# Mutating a helical minibinder against an Oxalobacteraceae UPF0125 protein

We begin with a 69-residue minibinder that lays its third helix across the strands and neighbouring loops of its target, the UPF0125 protein SAMN05428948_1692 from Oxalobacteraceae. Every structure and binding effect we discuss is computed, not measured.

Here is the target: MADLLQVQVWYASALSQVRRDVSVEAGTTIEQAIVQSGILTDIPGIDLAQQPVGLYGKKRPLDTVLRARDRIEIYRPLVADPKVAKRRRAAKDASGTTT

And the starting design: SYSDLSKAEQQRIARRIAEEALRRARRAGDEDDAYEYSREVARERGVDPENEALDLLVSMYLAELRYNQ

A model of the two together, with the target as the first chain:
Amino acid sequence: MADLLQVQVWYASALSQVRRDVSVEAGTTIEQAIVQSGILTDIPGIDLAQQPVGLYGKKRPLDTVLRARDRIEIYRPLVADPKVAKRRRAAKDASGTTT
Amino acid sequence: SYSDLSKAEQQRIARRIAEEALRRARRAGDEDDAYEYSREVARERGVDPENEALDLLVSMYLAELRYNQ
């Protein structure tokens, strides 16, 4: 019996838009599917510690278990940690915007 | 068509769609479904919501907007 789920892994940068169709076993997580897709090897600039991932625009933990036809999205590294980067941006704005 | 636009134009349109979609989802108390609102916004603006370039950019802008706003 085939237990494979069909999922997608998507990534876009300023230079490229990449899609990988992946067949994964039931119980596979977002991180496992991203690794299995080969996208990390093809685009070595992707760093899952620095880039959030999600499904259809909703951020999800890497250990989220996939369902059939899930679309995994690797977002740009706009901030490595939104809470930390937001604090750093606010501090910079306060010191840089003194008028 | 959308796919024929420059990258800059594609990005601007996708961002505008994502911004409006998120605004609608928040007003409805339904922020986790912002992607579904973006499909409606795209159709209203005459852009095919099934266009892959649009769909990818909108999803990425939705995530950006939710974490930076």
């Amino acid at each position: 019996m085939a237990d494979l789920l069909q999922v997608q892994v998507w990534y876009a940068s300023a230079l490229s838009q990449v899609r990988r169709d992946v067949s994964v076993e039931a119980g596979t997580t977002i991180e496992q599917a991203i690794v299995q897709s080969g996208i990390l090897t093809d685009i070595p600039g992707i760093d899952l510690a620095q880039q959030p991932v999600g499904l259809y625009g909703k951020k999800r933990p890497l250990d989220t278990v996939l369902r059939a036809r899930d679309r995994i999205e690797i977002y740009r590294p706009l901030v490595a940690d939104p809470k930390v980067a937001k604090r750093r941006r606010a501090a910079k704005d306060a010191s840089g915007t003194t008028t | 068509s959308y796919s024929d636009l420059s990258k800059a134009e594609q990005q601007r349109i996708a961002r505008r769609i994502a911004e409006e979609a998120l605004r609608r989802a928040r007003r409805a108390g339904d922020e986790d479904d912002a992607y579904e609102y973006s499909r409606e916004v795209a159709r209203e603006r005459g852009v095919d919501p099934e266009n892959e370039a649009l769909d990818l950019l909108v999803s990425m802008y939705l995530a950006e907007l939710r974490y930076n706003q």

Along helix 3, the binder's Leu56, Met60 and Ala63 cover a patch that includes the target's Trp10, Tyr11, Ala12 and Tyr75. Around it, the binder's Glu52, Asp55 and Glu64 form salt bridges with the target's Arg19, Arg71 and Arg76, respectively.

All mutations are in the binder. Each variant is made from, and compared with, the best design so far, which we call the parent.

## Leu62 to Phe, Glu64 to Asp, Asn68 to Leu

These mutations give a predicted loss. In the parent, Glu64 pairs with the target's Arg76, and the shorter Asp may struggle to reach it. The variant cannot be placed reliably, so that remains an inference.

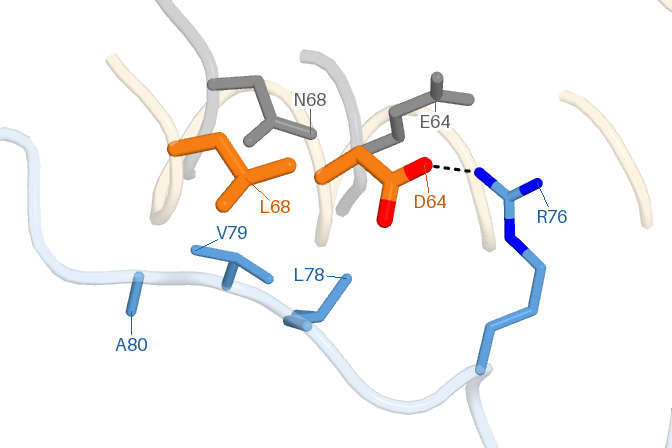
Asn68 to Leu and Glu64 to Asp near target Arg76, Leu78 and Val79, with old side chains gray, new ones orange and target residues blue. Here and below, any dashes link polar atoms that lie close in one sampled model; the description keeps to bonds found in a majority of the models.

## Met60 to Arg, Leu62 to Phe, Arg66 to Leu

Here the predicted effect is strongly negative. Met60 normally rests against the target's Tyr11, Ala12 and Tyr75, while the other two residues make little or no contact. No dependable pose emerges, but burying a charge in that patch is plausibly costly.

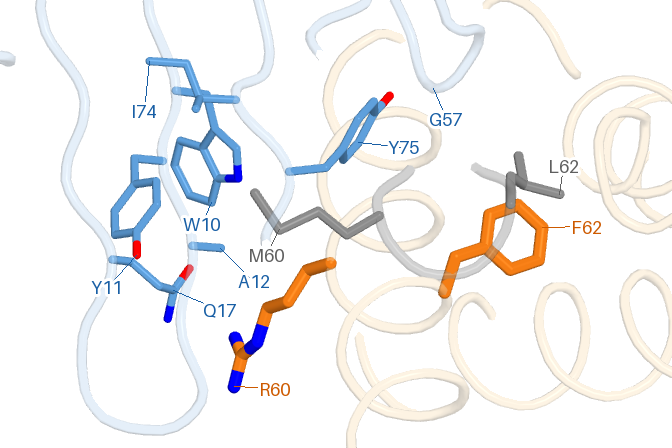
Met60 to Arg and Leu62 to Phe, with target Tyr11, Ala12 and Tyr75.

## Ala53 to Leu, Ala63 to Asn, Asn68 to Val

We get a predicted loss, with the binder's placement uncertain. Ala63 sits on the target's Tyr75, and a polar amide may suit that ring less well.

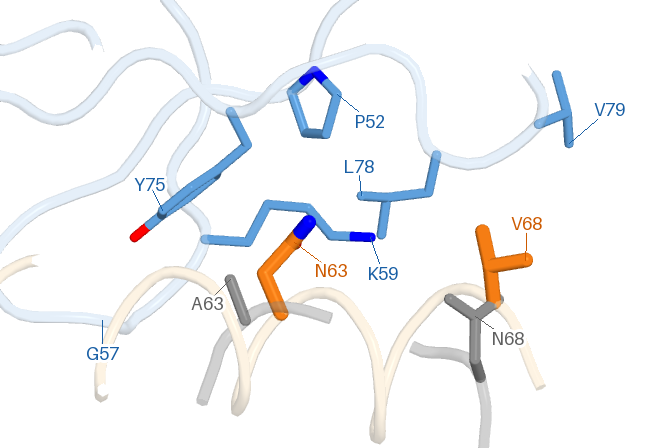
Asn68 to Val and Ala63 to Asn, with target Tyr75, Leu78 and Val79.

## Ala53 to Tyr, Ser59 to Met, Met60 to Glu

The predicted loss is large. Met cannot reproduce Ser59's hydrogen bonds to the target's Arg71 and Glu73, and Glu60 would bring charge to a mostly nonpolar patch. Without a trustworthy structure, we cannot say which matters.

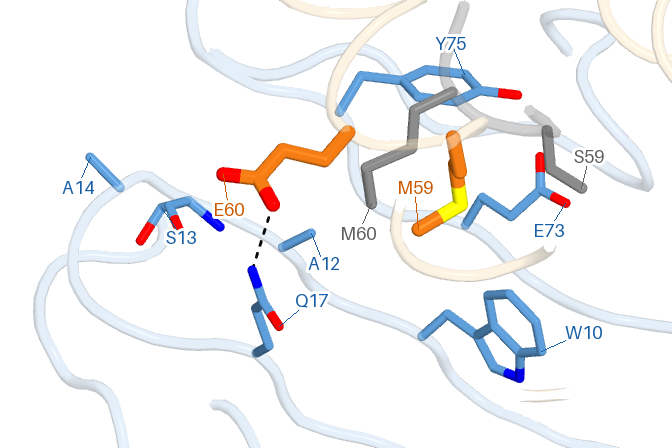
Ser59 to Met and Met60 to Glu, with target Ala12, Glu73 and Tyr75.

## Glu52 to Asp, Ser59 to Ala, Glu64 to Met

The predicted effect is negative, and the pose is unresolved. All three mutations alter polar contacts, with Met64 giving up the charge that pairs with the target's Arg76.

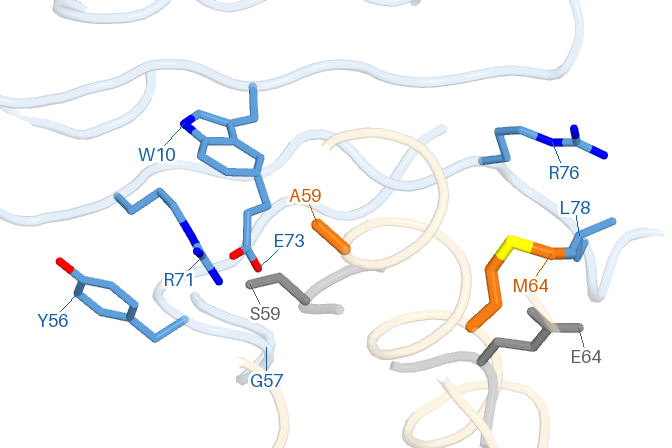
Ser59 to Ala and Glu64 to Met, with target Arg71, Glu73 and Arg76.

## Ser3 to Asp, Lys7 to Arg, Asp48 to Asn, Leu56 to Met

This set brings a predicted gain and becomes the parent. Met56 stays on the target's Trp10, Ala12 and Gln17, and the binder's Ala53 gains a backbone hydrogen bond to that glutamine. Arg7 loses lysine's hydrogen bond to the backbone of target Leu15, while positions 3 and 48 make no steady contact. The new bond may help, but we cannot credit any one mutation.

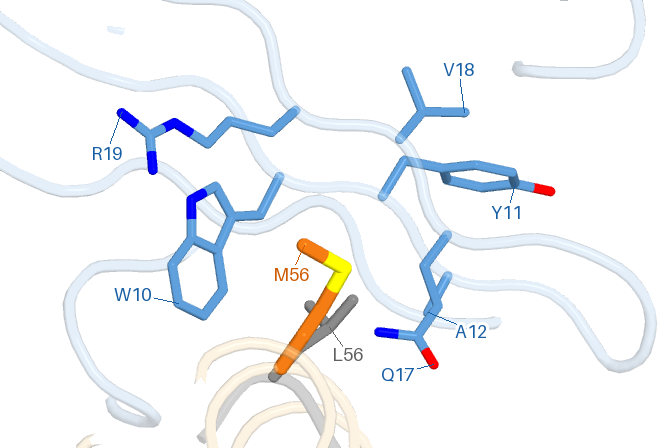
Leu56 to Met, with target Trp10, Ala12 and Gln17.

## Glu52 to Asp, Met56 to Phe, Ser59 to Ala

Together these produce a predicted loss. They shorten the acid facing the target's Arg19, enlarge the residue on its Trp10 and remove a hydrogen-bonding hydroxyl. With no reliable pose, the contacts do not explain the result.

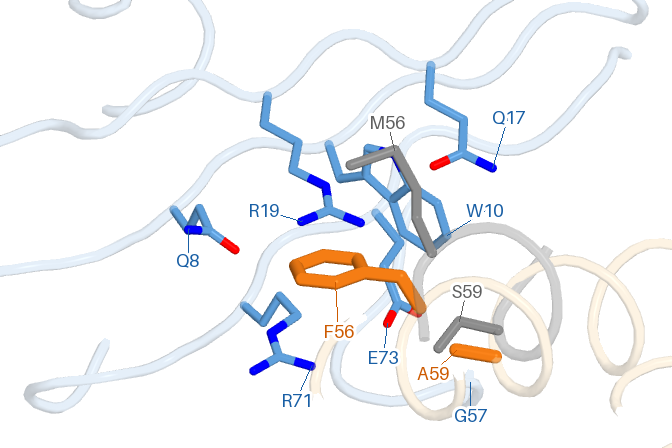
Met56 to Phe and Ser59 to Ala, with target Trp10, Arg71 and Glu73.

## Glu52 to Lys, Ala53 to Gly, Glu64 to Asp, Arg66 to Lys

The predicted effect is negative. The docking is uncertain, but Lys52 would put a positive charge where glutamate pairs with the target's Arg19, and glycine may loosen the helix.

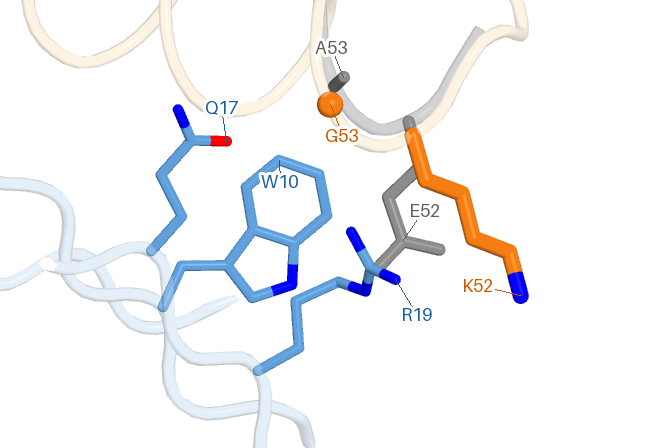
Glu52 to Lys and Ala53 to Gly, with target Trp10, Gln17 and Arg19.

## Arg7 to Glu, Met56 to Tyr, Ser59 to Ala, Tyr67 to Leu

This variant shows a predicted loss and has no settled placement. It removes two binder hydroxyls: Ser59's, which bonds to the target's Arg71 and Glu73, and that of Tyr67, a residue bonded to the backbone of target Lys59. We cannot separate their effects from those at positions 7 and 56.

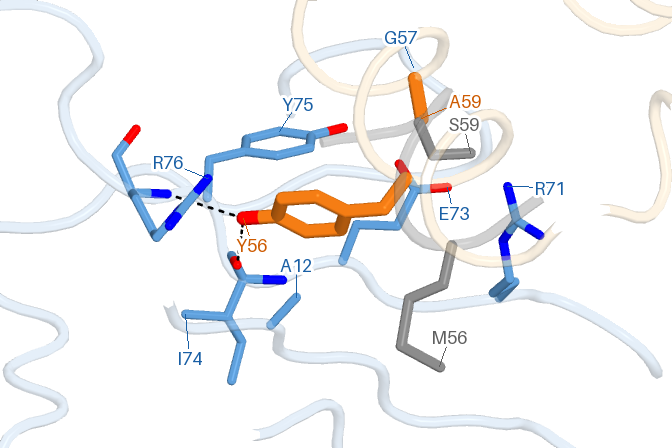
Met56 to Tyr and Ser59 to Ala, with target Ala12, Arg71 and Glu73.

## Leu57 to Met, Arg66 to Lys, Asn68 to Tyr

The predicted effect is essentially neutral, so we keep the parent. Lys66 and Tyr68 form hydrogen bonds to the target's backbone at Gly57 and Arg76, but the bonds to its Val79 and Gln17 disappear. These exchanges may simply cancel.

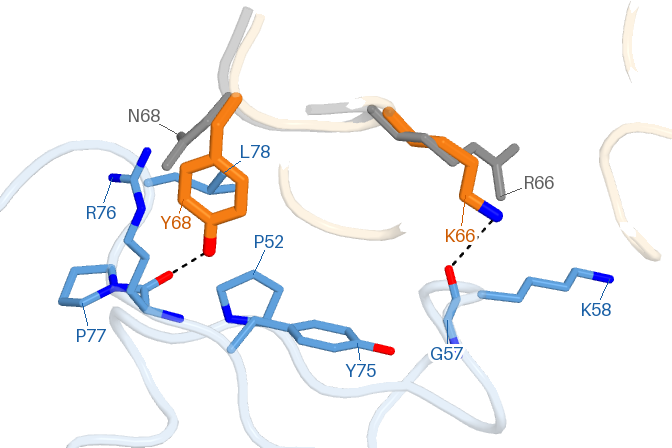
Asn68 to Tyr and Arg66 to Lys, with target Gly57, Arg76 and Leu78.

## Asp32 to Pro, Met60 to Ala, Asn68 to Glu

We see a large predicted loss, without a credible pose. Pro32 cannot keep the salt bridge to the target's Lys58, and trimming Met60 to a methyl group may leave a gap over the target's Ala12.

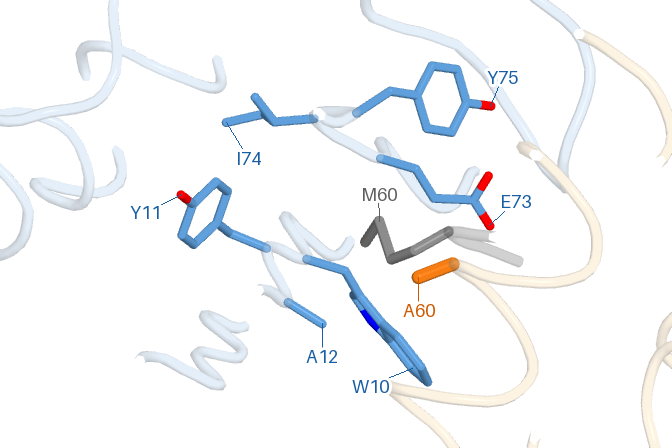
Met60 to Ala, with target Tyr11, Ala12 and Tyr75.

## Arg7 to Phe, Met56 to Phe, Ser59 to Ala

The predicted gain is large, and all three mutations go forward. Where Arg7 only grazes the target, Phe7 lies against its Ala14, Leu15, Ser16 and Gln17. Phe56 covers the target's Trp10, Tyr11, Ala12 and Glu73, while Ala59 trades hydrogen bonds for contact with target Tyr56. The binder's Gln11 also gains a hydrogen bond to target Arg76.

Recall that Phe56 and Ala59 give a predicted loss on the same parent when accompanied by Asp52. That points toward Phe7, perhaps as a second anchor on helix 1, although the two variants also differ at position 52.

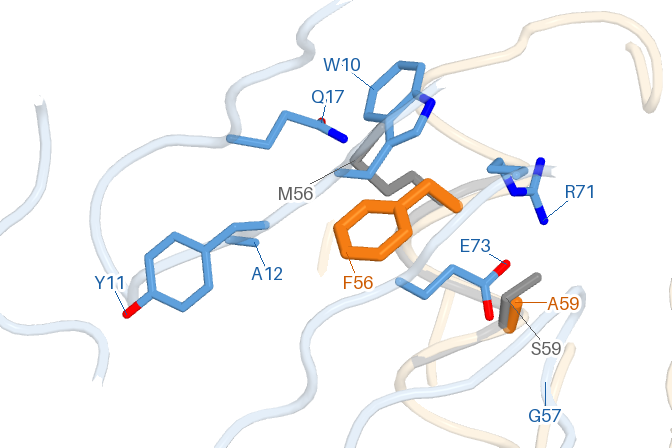
Met56 to Phe and Ser59 to Ala near target Trp10, Tyr11 and Glu73, with the old binder laid onto the new pose.

## Glu19 to Leu, Asp32 to Gln, Tyr61 to Glu

The predicted effect is strongly negative. None of these positions does more than brush the target, so their own contacts do not explain it. The binder shifts, however, losing Phe7's contact with target Gln17 and hydrogen bonds to target Ala14 and Gln8.

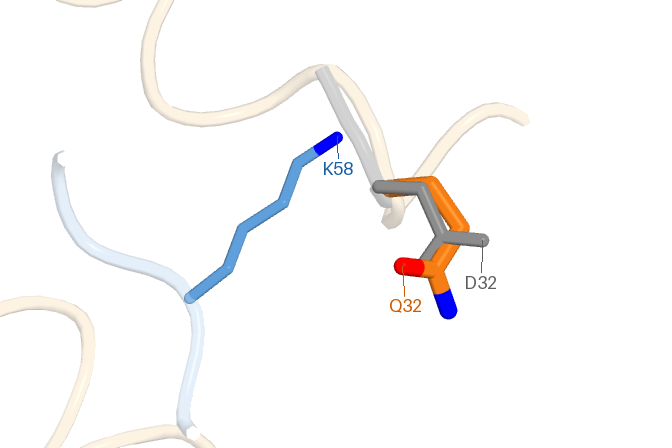
Asp32 to Gln, with target Lys58.

## Asp33 to Asn, Glu52 to Asp, Ala63 to Ile

Here the predicted effect is positive, and this becomes our parent. Asp52 gives up a hydrogen bond to the target's Gln8 but pairs with its Arg71 as well as Arg19. Ile63 keeps the contact with target Tyr75 and extends to Gly57, Lys58 and Lys59, while Asn33 only skims the surface.

Both charge pairing and fuller packing may contribute. Notice that Asp52 also appears in two earlier predicted losses, so a combination's result is no verdict on each member.

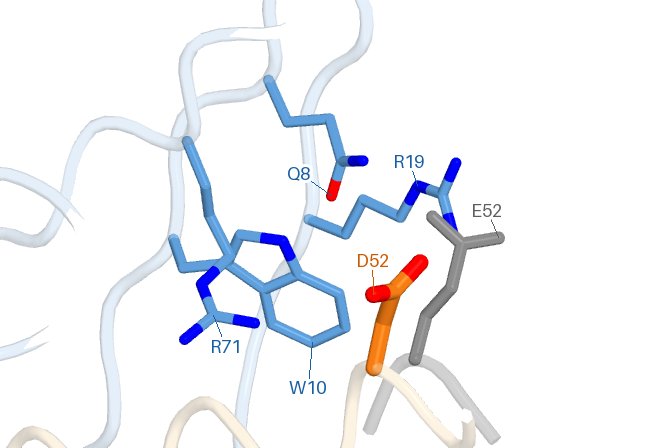
Glu52 to Asp, with target Gln8, Trp10, Arg19 and Arg71.

## Gln11 to Met, Tyr35 to Arg, Asp52 to Ser, Arg66 to Tyr

The result is a predicted loss. Ser52 still touches the target's Trp10 but forfeits both salt bridges, and Met11 loses the hydrogen bonds to target Ala14 and Arg76. Arg35 also brings a like charge near target Arg71. Poorer polar matching is a likely cause.

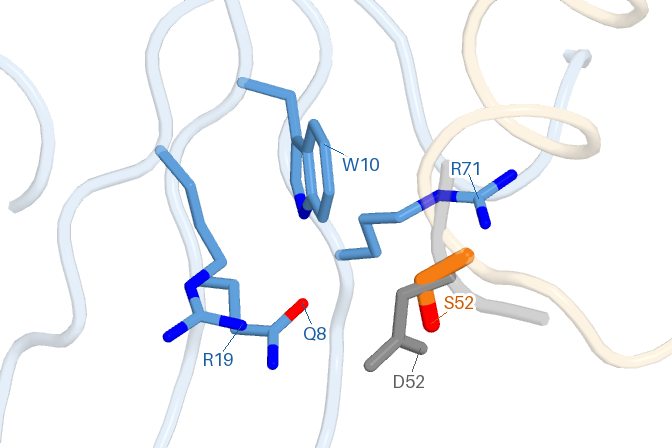
Asp52 to Ser, with target Trp10, Arg19 and Arg71.

## Phe7 to Leu, Gln11 to Arg, Tyr35 to Asp

A large predicted loss follows. Leu7 no longer covers the target's Ala14 and Leu15, Asp35 leaves target Tyr56, and Asp52 loses its bridge to target Arg71. Arg11 adds hydrogen bonds to the target's backbone and Asp35 pairs with its Lys58, but these apparently cannot compensate.

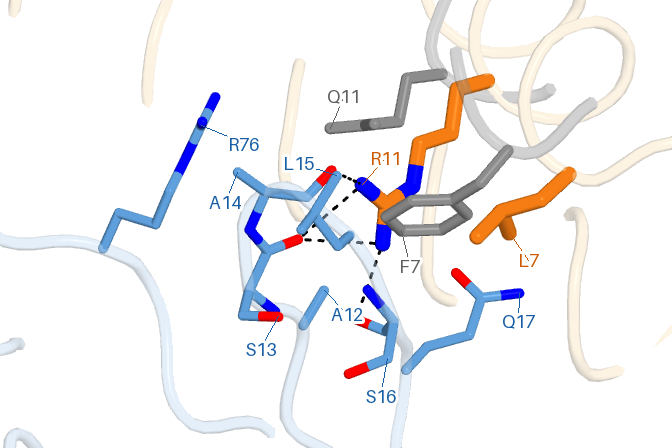
Phe7 to Leu and Gln11 to Arg, with target Ser13 through Gln17.

## Tyr35 to Val, Phe56 to Ile, Met60 to Arg, Tyr67 to Glu

The predicted effect is strongly negative, and no convincing pose forms. Three aromatic rings leave the interface, and a positive charge replaces the methionine lying against the target's Tyr75 and Arg76. Both lost packing and repulsion are plausible.

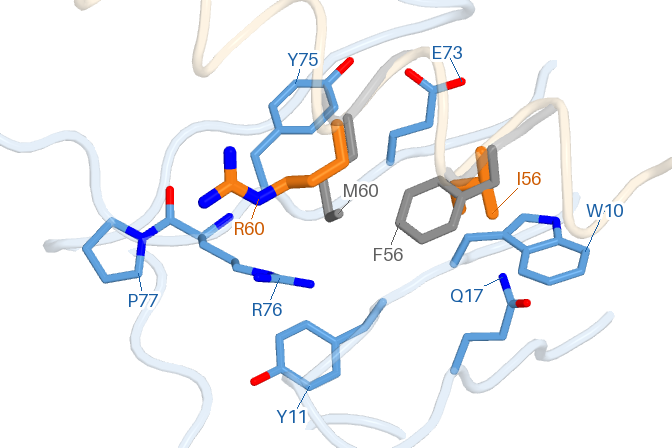
Phe56 to Ile and Met60 to Arg near target Trp10, Tyr75 and Arg76, with the variant laid onto the parent's pose.

## Asp32 to Thr, Leu57 to Met, Ala59 to Val, Ile63 to Thr

This combination gives a large predicted loss. Thr63 retains only target Tyr75 from isoleucine's contacts. Met57 and Val59 add packing, yet the binder's Tyr35, Asp52 and Met60 lose their contacts with target Tyr56, Arg71 and Tyr75, respectively. Perhaps the branched valine crowds a spot where alanine fits.

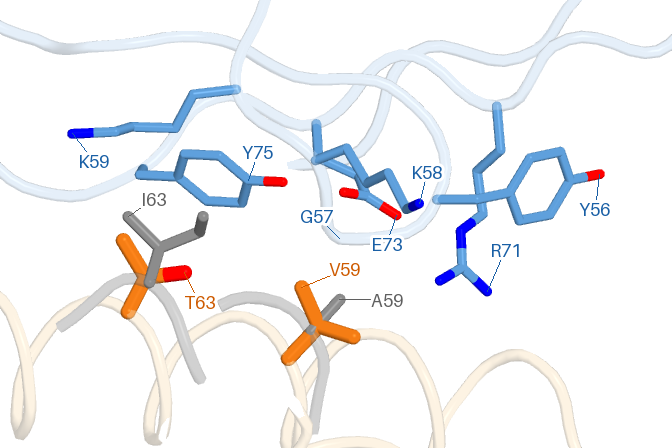
Ile63 to Thr and Ala59 to Val, with target Gly57, Lys58, Lys59 and Tyr75.

## Asp52 to Val, Ala59 to Ile, Glu64 to Gln, Tyr67 to Arg

The predicted loss is large, and the binder docks differently. Val52 now lies by the target's Lys59, Tyr75 and Leu78 instead of its Trp10. Removing two acids that pair with target arginines may leave the helix with less to hold it in register.

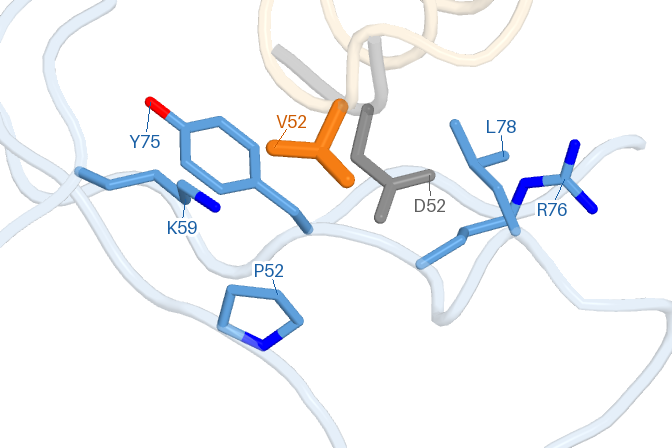
Asp52 to Val near target Lys59, Tyr75 and Leu78, with the old binder laid onto the new pose.

## What the predictions favor

Our best design is the variant that introduces Asn33, Asp52 and Ile63 while inheriting Asp3, Phe7, Asn48, Phe56 and Ala59. It shows a large predicted gain over the start, with a confidently modelled interface.

Its sequence is: SYDDLSFAEQQRIARRIAEEALRRARRAGDEDNAYEYSREVARERGVNPENDALDFLVAMYLIELRYNQ

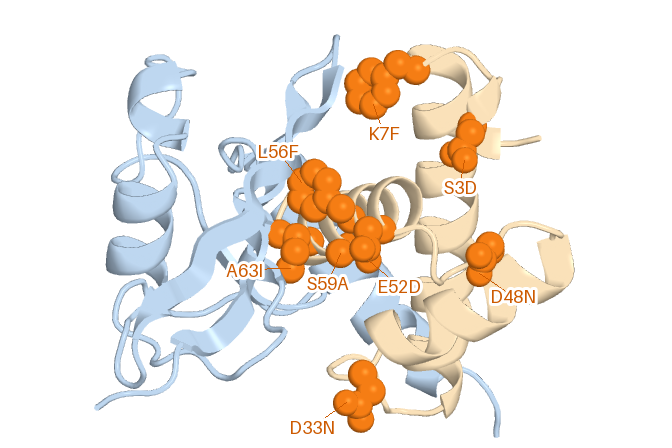
The whole final complex, with the target pale blue, the binder pale orange and side chains that differ from the start as orange spheres.

So what does this target want? Because the mutations come in groups, our answer for each position is an inference. The predictions favor a hydrophobic stripe along helix 3: Phe56 on the target's Trp10 to Ala12, Met60 and Ile63 around its Tyr75, and Tyr67 against its Lys59 and Leu78, with a small residue at binder position 59. From the other helices, they favor aromatic Phe7 over the target's Ala14 to Gln17, Tyr35 on its Tyr56, and Gln11 hydrogen-bonding to its Ala14 and Arg76. Acids at binder positions 52, 55 and 64 complement the target's Arg19, Arg71 and Arg76.

The predictions disfavor removing those acids or aromatic rings, and putting bulk at position 59. They argue especially against charging or shrinking Met60, since every variant that does so shows a large predicted loss.